Design review of a nanobody against Streptomyces pyridoxamine 5'-phosphate oxidase

The target was pyridoxamine 5'-phosphate oxidase from Streptomyces, or possibly one domain of it. The site spanned the end of a helix, several strands and their adjoining loops, and mixed exposed hydrophobic side chains with charged ones.

Target sequence: MSDLVNEPGPAVRLRLAEEKNVWLCTVRPDGSAHVTPVWFVYQNSRWWIGSDQSSVKVRNIRKEPRVSLALEDGRFPVVAEGDALLIRDGFPREVVTAFEHKYGWDVSAPTRPGSKRVLLEVHVRRWLLAGTAQ

Starting nanobody, 120 residues: QLQLVESGGGLVQAGGSLRLSCTASGFSQTMGWFRQGPGKEREFVASIFLRIGVTYYADSVKGRFTISRDNAKNTLYLQMNSLKSEDTAVYYCAASKSATVLTLEDVDYWGKGTRVTVSS

Folding the sequences together gives this model.
Amino acid sequence: MSDLVNEPGPAVRLRLAEEKNVWLCTVRPDGSAHVTPVWFVYQNSRWWIGSDQSSVKVRNIRKEPRVSLALEDGRFPVVAEGDALLIRDGFPREVVTAFEHKYGWDVSAPTRPGSKRVLLEVHVRRWLLAGTAQ
Amino acid sequence: QLQLVESGGGLVQAGGSLRLSCTASGFSQTMGWFRQGPGKEREFVASIFLRIGVTYYADSVKGRFTISRDNAKNTLYLQMNSLKSEDTAVYYCAASKSATVLTLEDVDYWGKGTRVTVSS
């Protein structure tokens, strides 16, 4: 028996490990869409994304946690819909290590003096893997 | 304005159980429990993200405490089992309008607290 209803298969997991960018869609307070590219790691069946606490995507997620994520290649779509939760403290060590391995970058480090980092923990509700771009 | 009303505190012997309740008068995205023991700072115990039911626990209570919510009654529960003297504290219901893994900074609304005393 397989628990793959909520887990992507090996080919998608390879793309999640190797591909550098994902488009993150969040919802503004007025209901309009916001889309921005972000770095990510996929660990423990969740997407992890680092951000400045003051960013537009973080402000959007505070009010509306439903998000969408799409990898760049529409010929082989990988889209996830889910809920993002904000983590201020206690970034999981394995996630910090994964960002270092993938990007050579400390996801917890402030980008400037006085700024604070948050980590987005995205729980996937649905994978949309069909429908090649035409 | 959201109001939070706790109940269920009391005196219990070590190894015993109690269930705390918190009734909320409005909507929030995250609810949880904090506690403040004698001579200590208020600390996180457990939280639940109400939309999808994801829960988080402080390491000190994992496996012993269970947070849950009755959607119909807008009531949050904390089931506390295998109680230890270190669990003696005033327990506060907390709520946030934000989608967070709840911290003190994120709390928008506090209850008045309910006292739990664990005797040896």

All structures and outcomes here were computed, with each verdict resting on a predicted interface and none on an experiment. Numbering runs sequentially along each chain and follows no antibody scheme.

In the starting model, the binder's Q29 in CDR1 met the target's helix end, and F49 through Y56, in and around CDR2, covered the target's D83, L85 and H123. CDR3 paired with the backbone of target R62 and L86 and reached target R88. Each trial made one or more replacements in the baseline, the best design up to that point.

Trial 1 made R51M, which taken alone was predicted to bind far less tightly than the baseline. This CDR2 arginine had formed a salt bridge with target D83 and lain against target R66, close to the like charges of R66 and R125. With methionine, the binder could not be placed reliably. The pairing with D83 apparently mattered more than any repulsion, and R51 stayed.

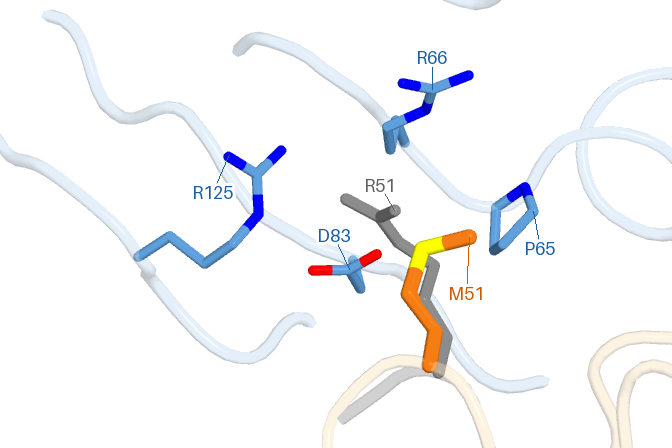
R51M, with the old side chain in gray, the new one in orange, and target P65, R66, D83 and R125 in blue. These views use one predicted model apiece and draw its polar contacts as dashes; some don't hold up in repeat predictions, and the text doesn't count them.

Trial 2, Y56P, was predicted to be detrimental to binding. At the far edge of CDR2, the tyrosine had rested on target L85 and E121 and hydrogen-bonded to E121 and H123. Proline made no lasting contact, and binder V101 also lost touch with target I87. The missing ring and hydroxyl were the simplest explanation, and the replacement was dropped.

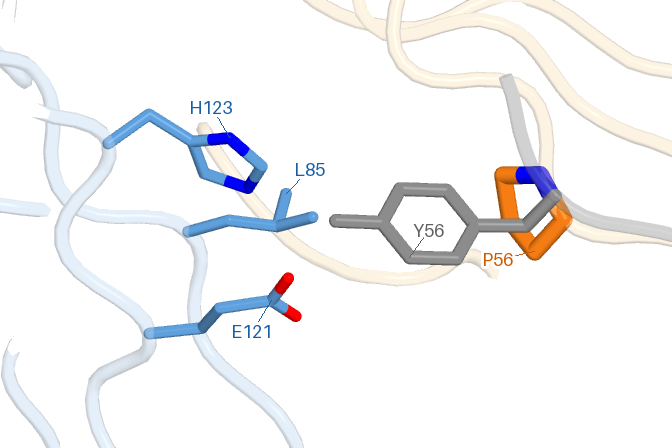
Y56P beside target L85, E121 and H123.

Trial 3 made R51D, which the model said weakened the interface greatly. No dependable binding arrangement emerged. Aspartate should have suited the target's nearby R66 and R125, but it would also have turned the salt bridge with target D83 into a meeting of like charges. That again suggested D83 was the important partner, and the baseline stood.

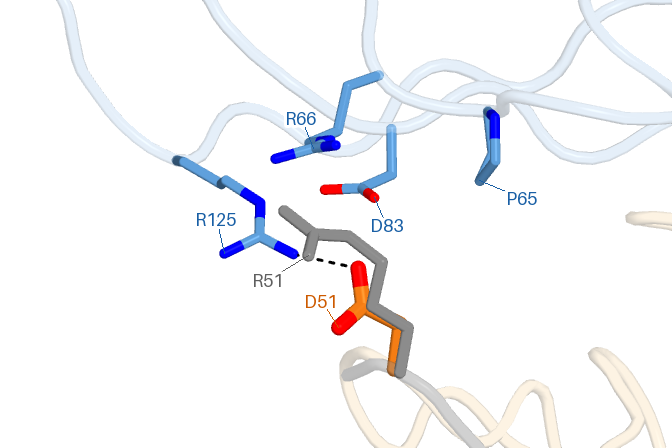
R51D among target P65, R66, D83 and R125.

In trial 4, V101A, predicted binding stayed about the same. This CDR3 residue lost its packing against target I87 but kept its main-chain hydrogen bond with target L86. Its backbone therefore seemed to matter more than its side chain. With nothing gained, valine was retained.

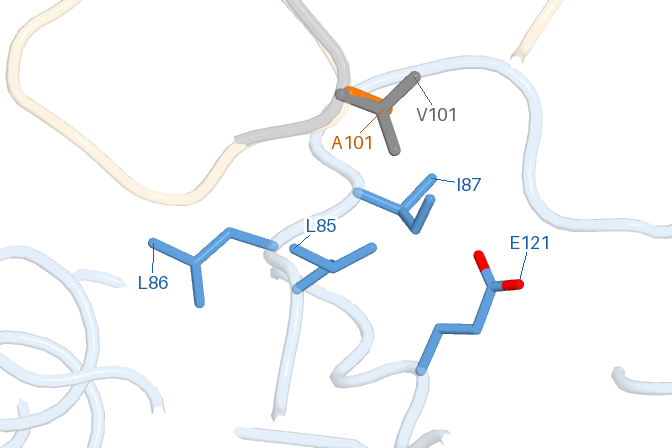
V101A near target L85, L86, I87 and E121.

Trial 5, I52Y, was a probable large impairment by the prediction. The CDR2 isoleucine had fitted against target D83 and H123, whereas the tyrosine variant had no trustworthy placement. A long, rigid ring may have been too large for that space, and it was not kept.

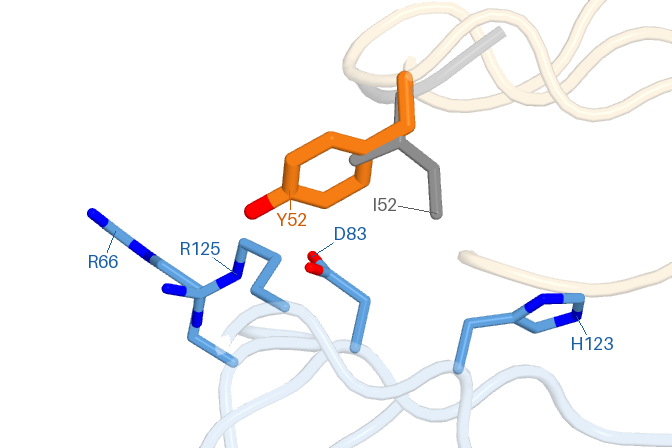
I52Y laid onto the earlier design's pose, with target R66, D83, H123 and R125.

Trial 6 introduced T103I, and with it the binder's hold was expected to tighten. The CDR3 threonine had only grazed target R88 and D89. Isoleucine settled against R88, while binder D106 stopped packing there. The nonpolar side chain plausibly made a better partner for the hydrocarbon stretch of that arginine. T103I entered the baseline.

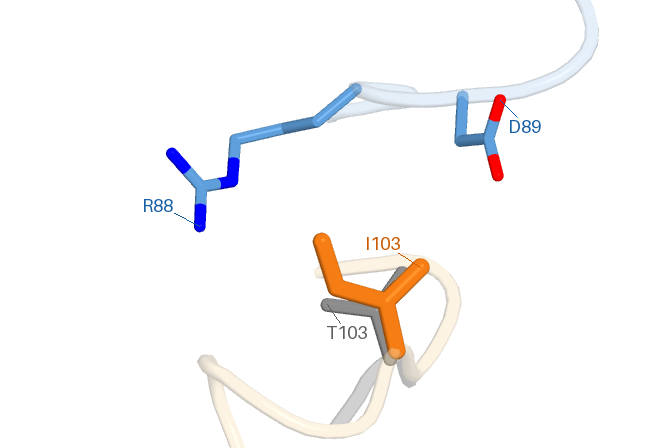
T103I next to target R88 and D89.

Trial 7 combined A99V/E105F in CDR3, and in the prediction this variant bound far less tightly than the baseline. A99 had touched target P65 while its backbone hydrogen-bonded to those of target R62 and L86, and E105 had formed a salt bridge with target R88. The variant could not be positioned with confidence. Crowding by valine or loss of the charge pair could each have contributed, and neither replacement was kept.

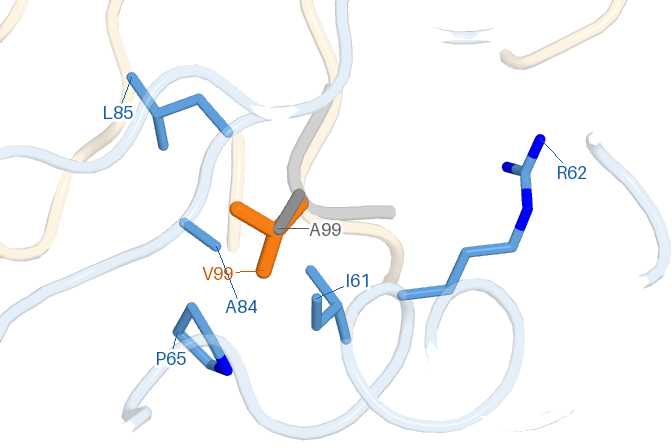
A99V with target I61, R62, P65, A84 and L85.

Trial 8, Q29D/A99V, was computed to be highly detrimental to binding. Q29 had hydrogen-bonded to the backbone of target R62 and K63, near where A99 met target P65. Again no reliable complex formed in the model. Aspartate cannot ordinarily donate hydrogen bonds to the carbonyls at a helix end, and the recurrence of A99V made valine suspect too. Their effects could not be separated, and both were dropped.

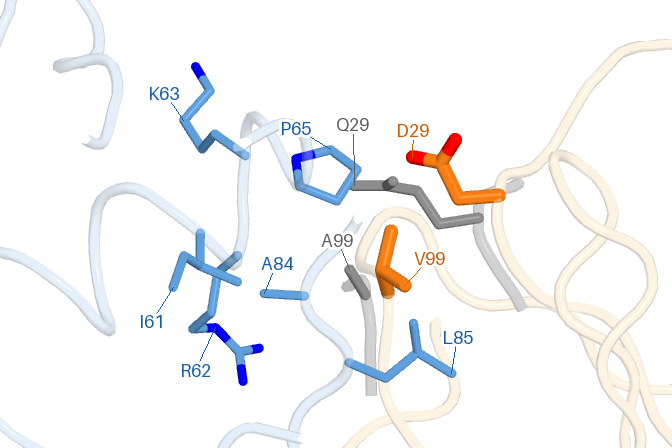
Q29D/A99V with target I61, R62, K63, P65, A84 and L85.

Trial 9 made I52L/Y56G, and the modelled interface weakened sharply. Leucine kept the contact with target H123 but lost D83, while glycine gave up the packing on target L85 and E121 and the hydrogen bond to E121. Binder V101 gained contact with target L85, and binder D106 a salt bridge with target R62, but these evidently did not compensate. The baseline was unchanged.

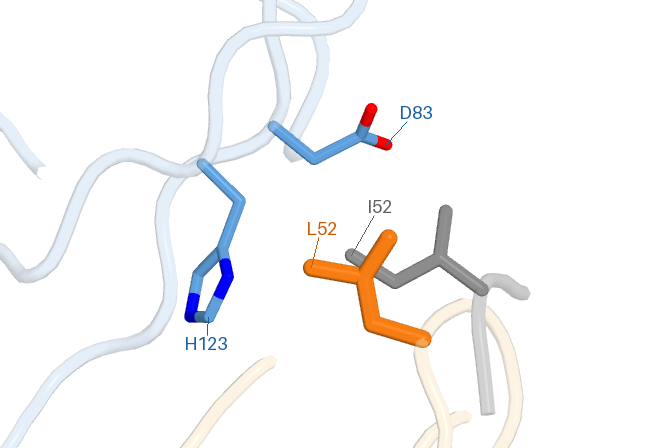
I52L beside target D83 and H123.

In trial 10, Y56F/I103L, predicted binding went down a long way. Phenylalanine still lay on target L85 but no longer touched or hydrogen-bonded to E121. Leucine reached target D89 as well as R88, while binder T100 lost its hydrogen bond to the backbone of target L86. The lost polar contacts were a plausible cause, though neither replacement was tested alone. The pair was set aside.

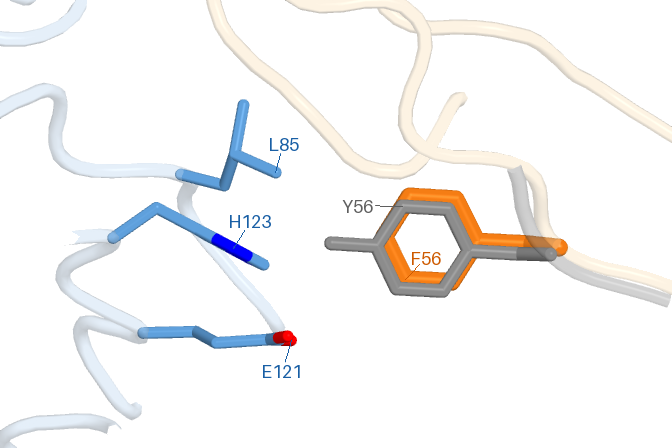
Y56F with target L85, E121 and H123.

Trial 11, V54N/T100W, came out of the model as a probable major impairment. In CDR2, asparagine preserved the contact with target H123 and added a hydrogen bond to target R46. In CDR3, tryptophan exchanged threonine's hydrogen bond to the target's L86 backbone for packing across Q53, R62, L86, R88 and V118. Binder A99 came away from target P65, so the bulky ring may have displaced the loop, although N54 could share the blame. Neither was carried forward.

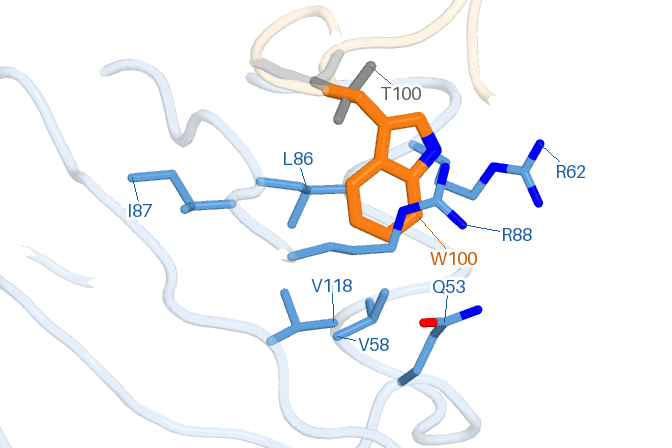
T100W among target Q53, V58, R62, L86, I87, R88 and V118.

Trial 12 introduced A99T, with which the binder's hold was expected to loosen. Threonine kept alanine's main-chain bonds and its contact with target P65, and added packing on target R62 and hydrogen bonds to the backbone of I61 and R62. These contacts did not explain the decline. A side chain branched close to the backbone may have fitted awkwardly here, and the baseline kept alanine.

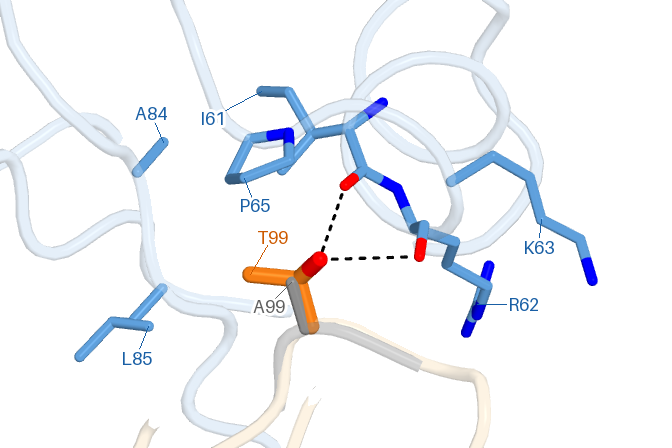
A99T with target I61, R62, K63, P65, A84 and L85.

Trial 13 made R51N, which on its own was predicted to bind less tightly than the baseline. Asparagine hydrogen-bonded to target D83 but lost the salt bridge and the packing against R66 and D83. The penalty was milder than with methionine or aspartate, consistent with a neutral donor partly satisfying D83. Arginine remained.

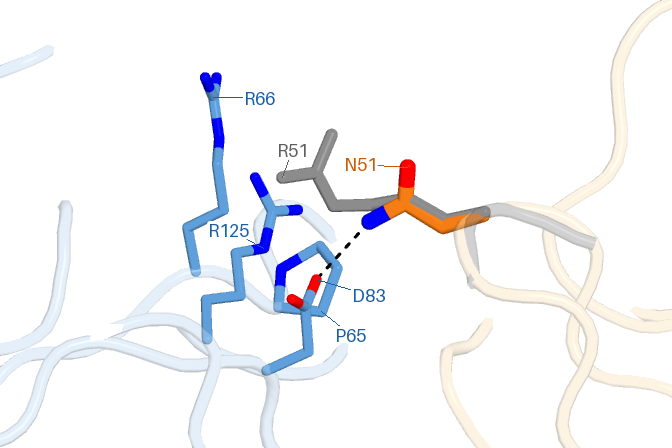
R51N near target P65, R66, D83 and R125.

Trial 14, Q29Y, was predicted to be beneficial for binding. Tyrosine gave up glutamine's hydrogen bond to the target's R62 backbone, kept the one to K63, and lay against K63 and P65. Elsewhere, binder F49, T100 and V101 gained packing on target D83, L86 and L85 respectively, while R51 lost its packing on D83 and T100 its hydrogen bond to L86. The ring probably helped by covering nonpolar surface while still offering a donor. Q29Y joined the baseline.

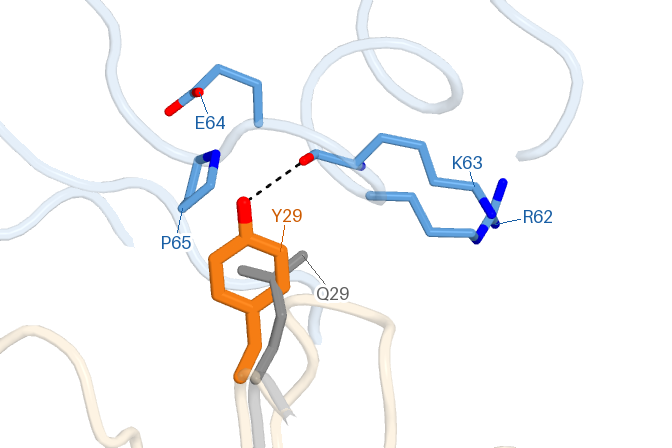
Q29Y beside target R62, K63, E64 and P65.

Trial 15 made F49Y/A99P, which the model said strengthened the interface. Y49 retained the ring contacts with target P65, D83 and L85 and added a hydrogen bond to D83. Proline, having no backbone NH, lost the bond to target R62, but kept the one to L86 and nestled against I61 and R62 as well as P65. Binder T100 regained its hydrogen bond to target L86 and I103 reached target D89, while binder S98, T100 and V101 shed some packing. The new hydroxyl, a stiffer and snugger CDR3, or both could have accounted for the gain. Both replacements were carried forward.

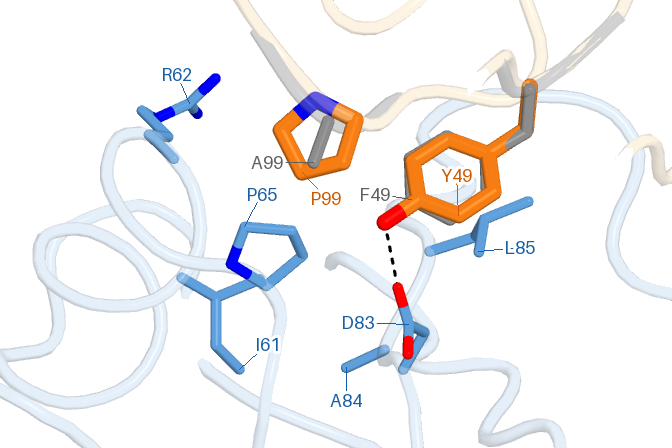
F49Y/A99P with target I61, R62, P65, D83, A84 and L85.

In trial 16, Y56A, computed binding went down. Alanine reached neither target L85 nor E121, and a new contact between binder V54 and L85 did not make up for it. Since alanine is easier on a backbone than proline or glycine, this pointed to the value of the tyrosine side chain itself. Y56 stayed.

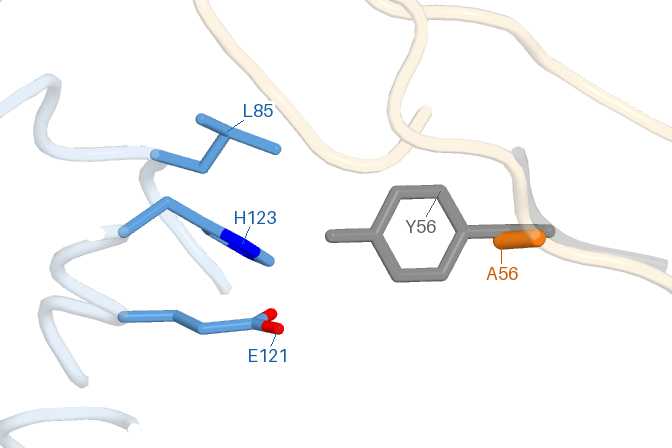
Y56A near target L85, E121 and H123.

Trial 17, V54I/P99V, was modelled as a probable severe impairment. V54 had leaned on target H123, and P99 on target I61, R62 and P65, but the variant found no convincing placement and was dropped. Every design with valine at 99 had fared this way, which together with A99T suggested that branching was unwelcome there. Valine was never tried alone, however, and I54 may also have contributed.

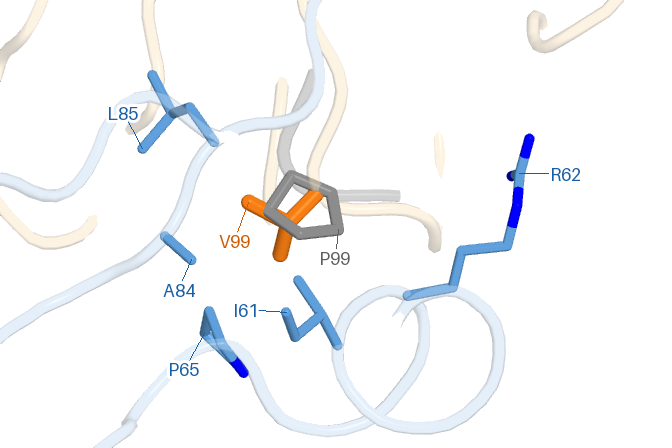
P99V with target I61, R62, P65, A84 and L85.

Trial 18 introduced Y29T, and the binder's hold was expected to loosen. Threonine lost the packing on target K63 and P65 and the hydrogen bond to the K63 backbone, presumably because it was too short to reach. Binder V54 gained contact with target L85, while I103 left target D89. Tyrosine was retained.

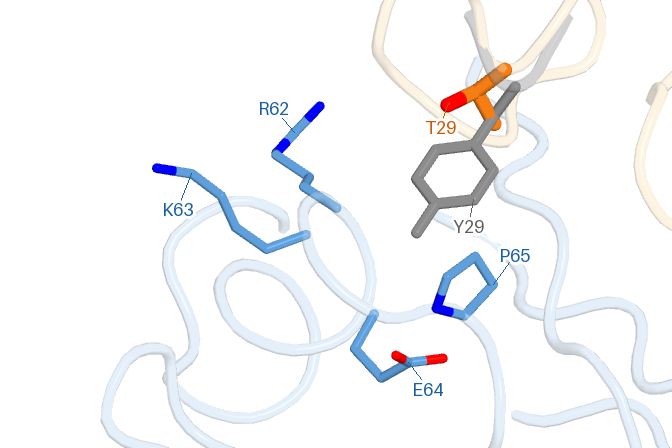
Y29T beside target R62, K63, E64 and P65.

The best design was that of trial 15, carrying Q29Y/F49Y/A99P/T103I. It was predicted to bind far better than the start, with a confidently modelled interface.

Final sequence: QLQLVESGGGLVQAGGSLRLSCTASGFSYTMGWFRQGPGKEREFVASIYLRIGVTYYADSVKGRFTISRDNAKNTLYLQMNSLKSEDTAVYYCAASKSPTVLILEDVDYWGKGTRVTVSS

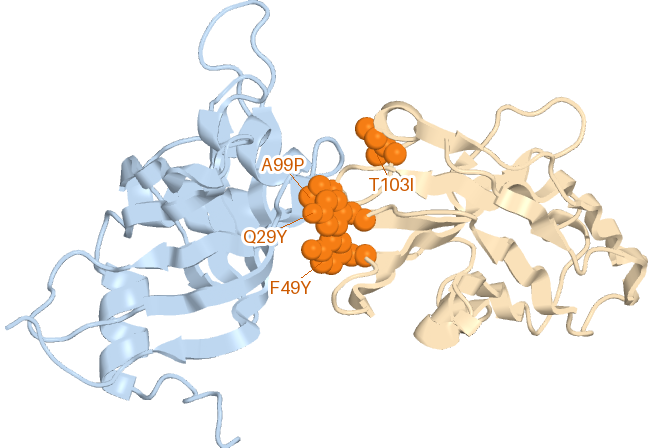
The final complex, with the target in pale blue, the binder in pale orange, and side chains that differ from the start as orange spheres.

The predictions favored binder tyrosines that combined packing with a hydrogen bond: Y29 at target K63 and P65, Y56 at target L85 and E121, and Y49 at target P65, D83 and L85, the last tested only together with P99. They favored arginine at binder position 51 to pair with target D83 despite the positive neighbors, and the best design kept the aliphatic I52 and V54 against target H123. In CDR3 they favored a compact proline or alanine at 99, hydrogen bonds from positions 99 through 101 to the target's L86 backbone, and isoleucine at 103 against target R88. The side chain at 101 could be trimmed with little effect.

In the binder, the predictions argued against removing the positive charge at 51, shortening 29 or 56, putting tyrosine at 52, or using threonine and probably valine at 99. Tryptophan at 100 and the loss of E105 also deserved caution, though each was seen only alongside another replacement.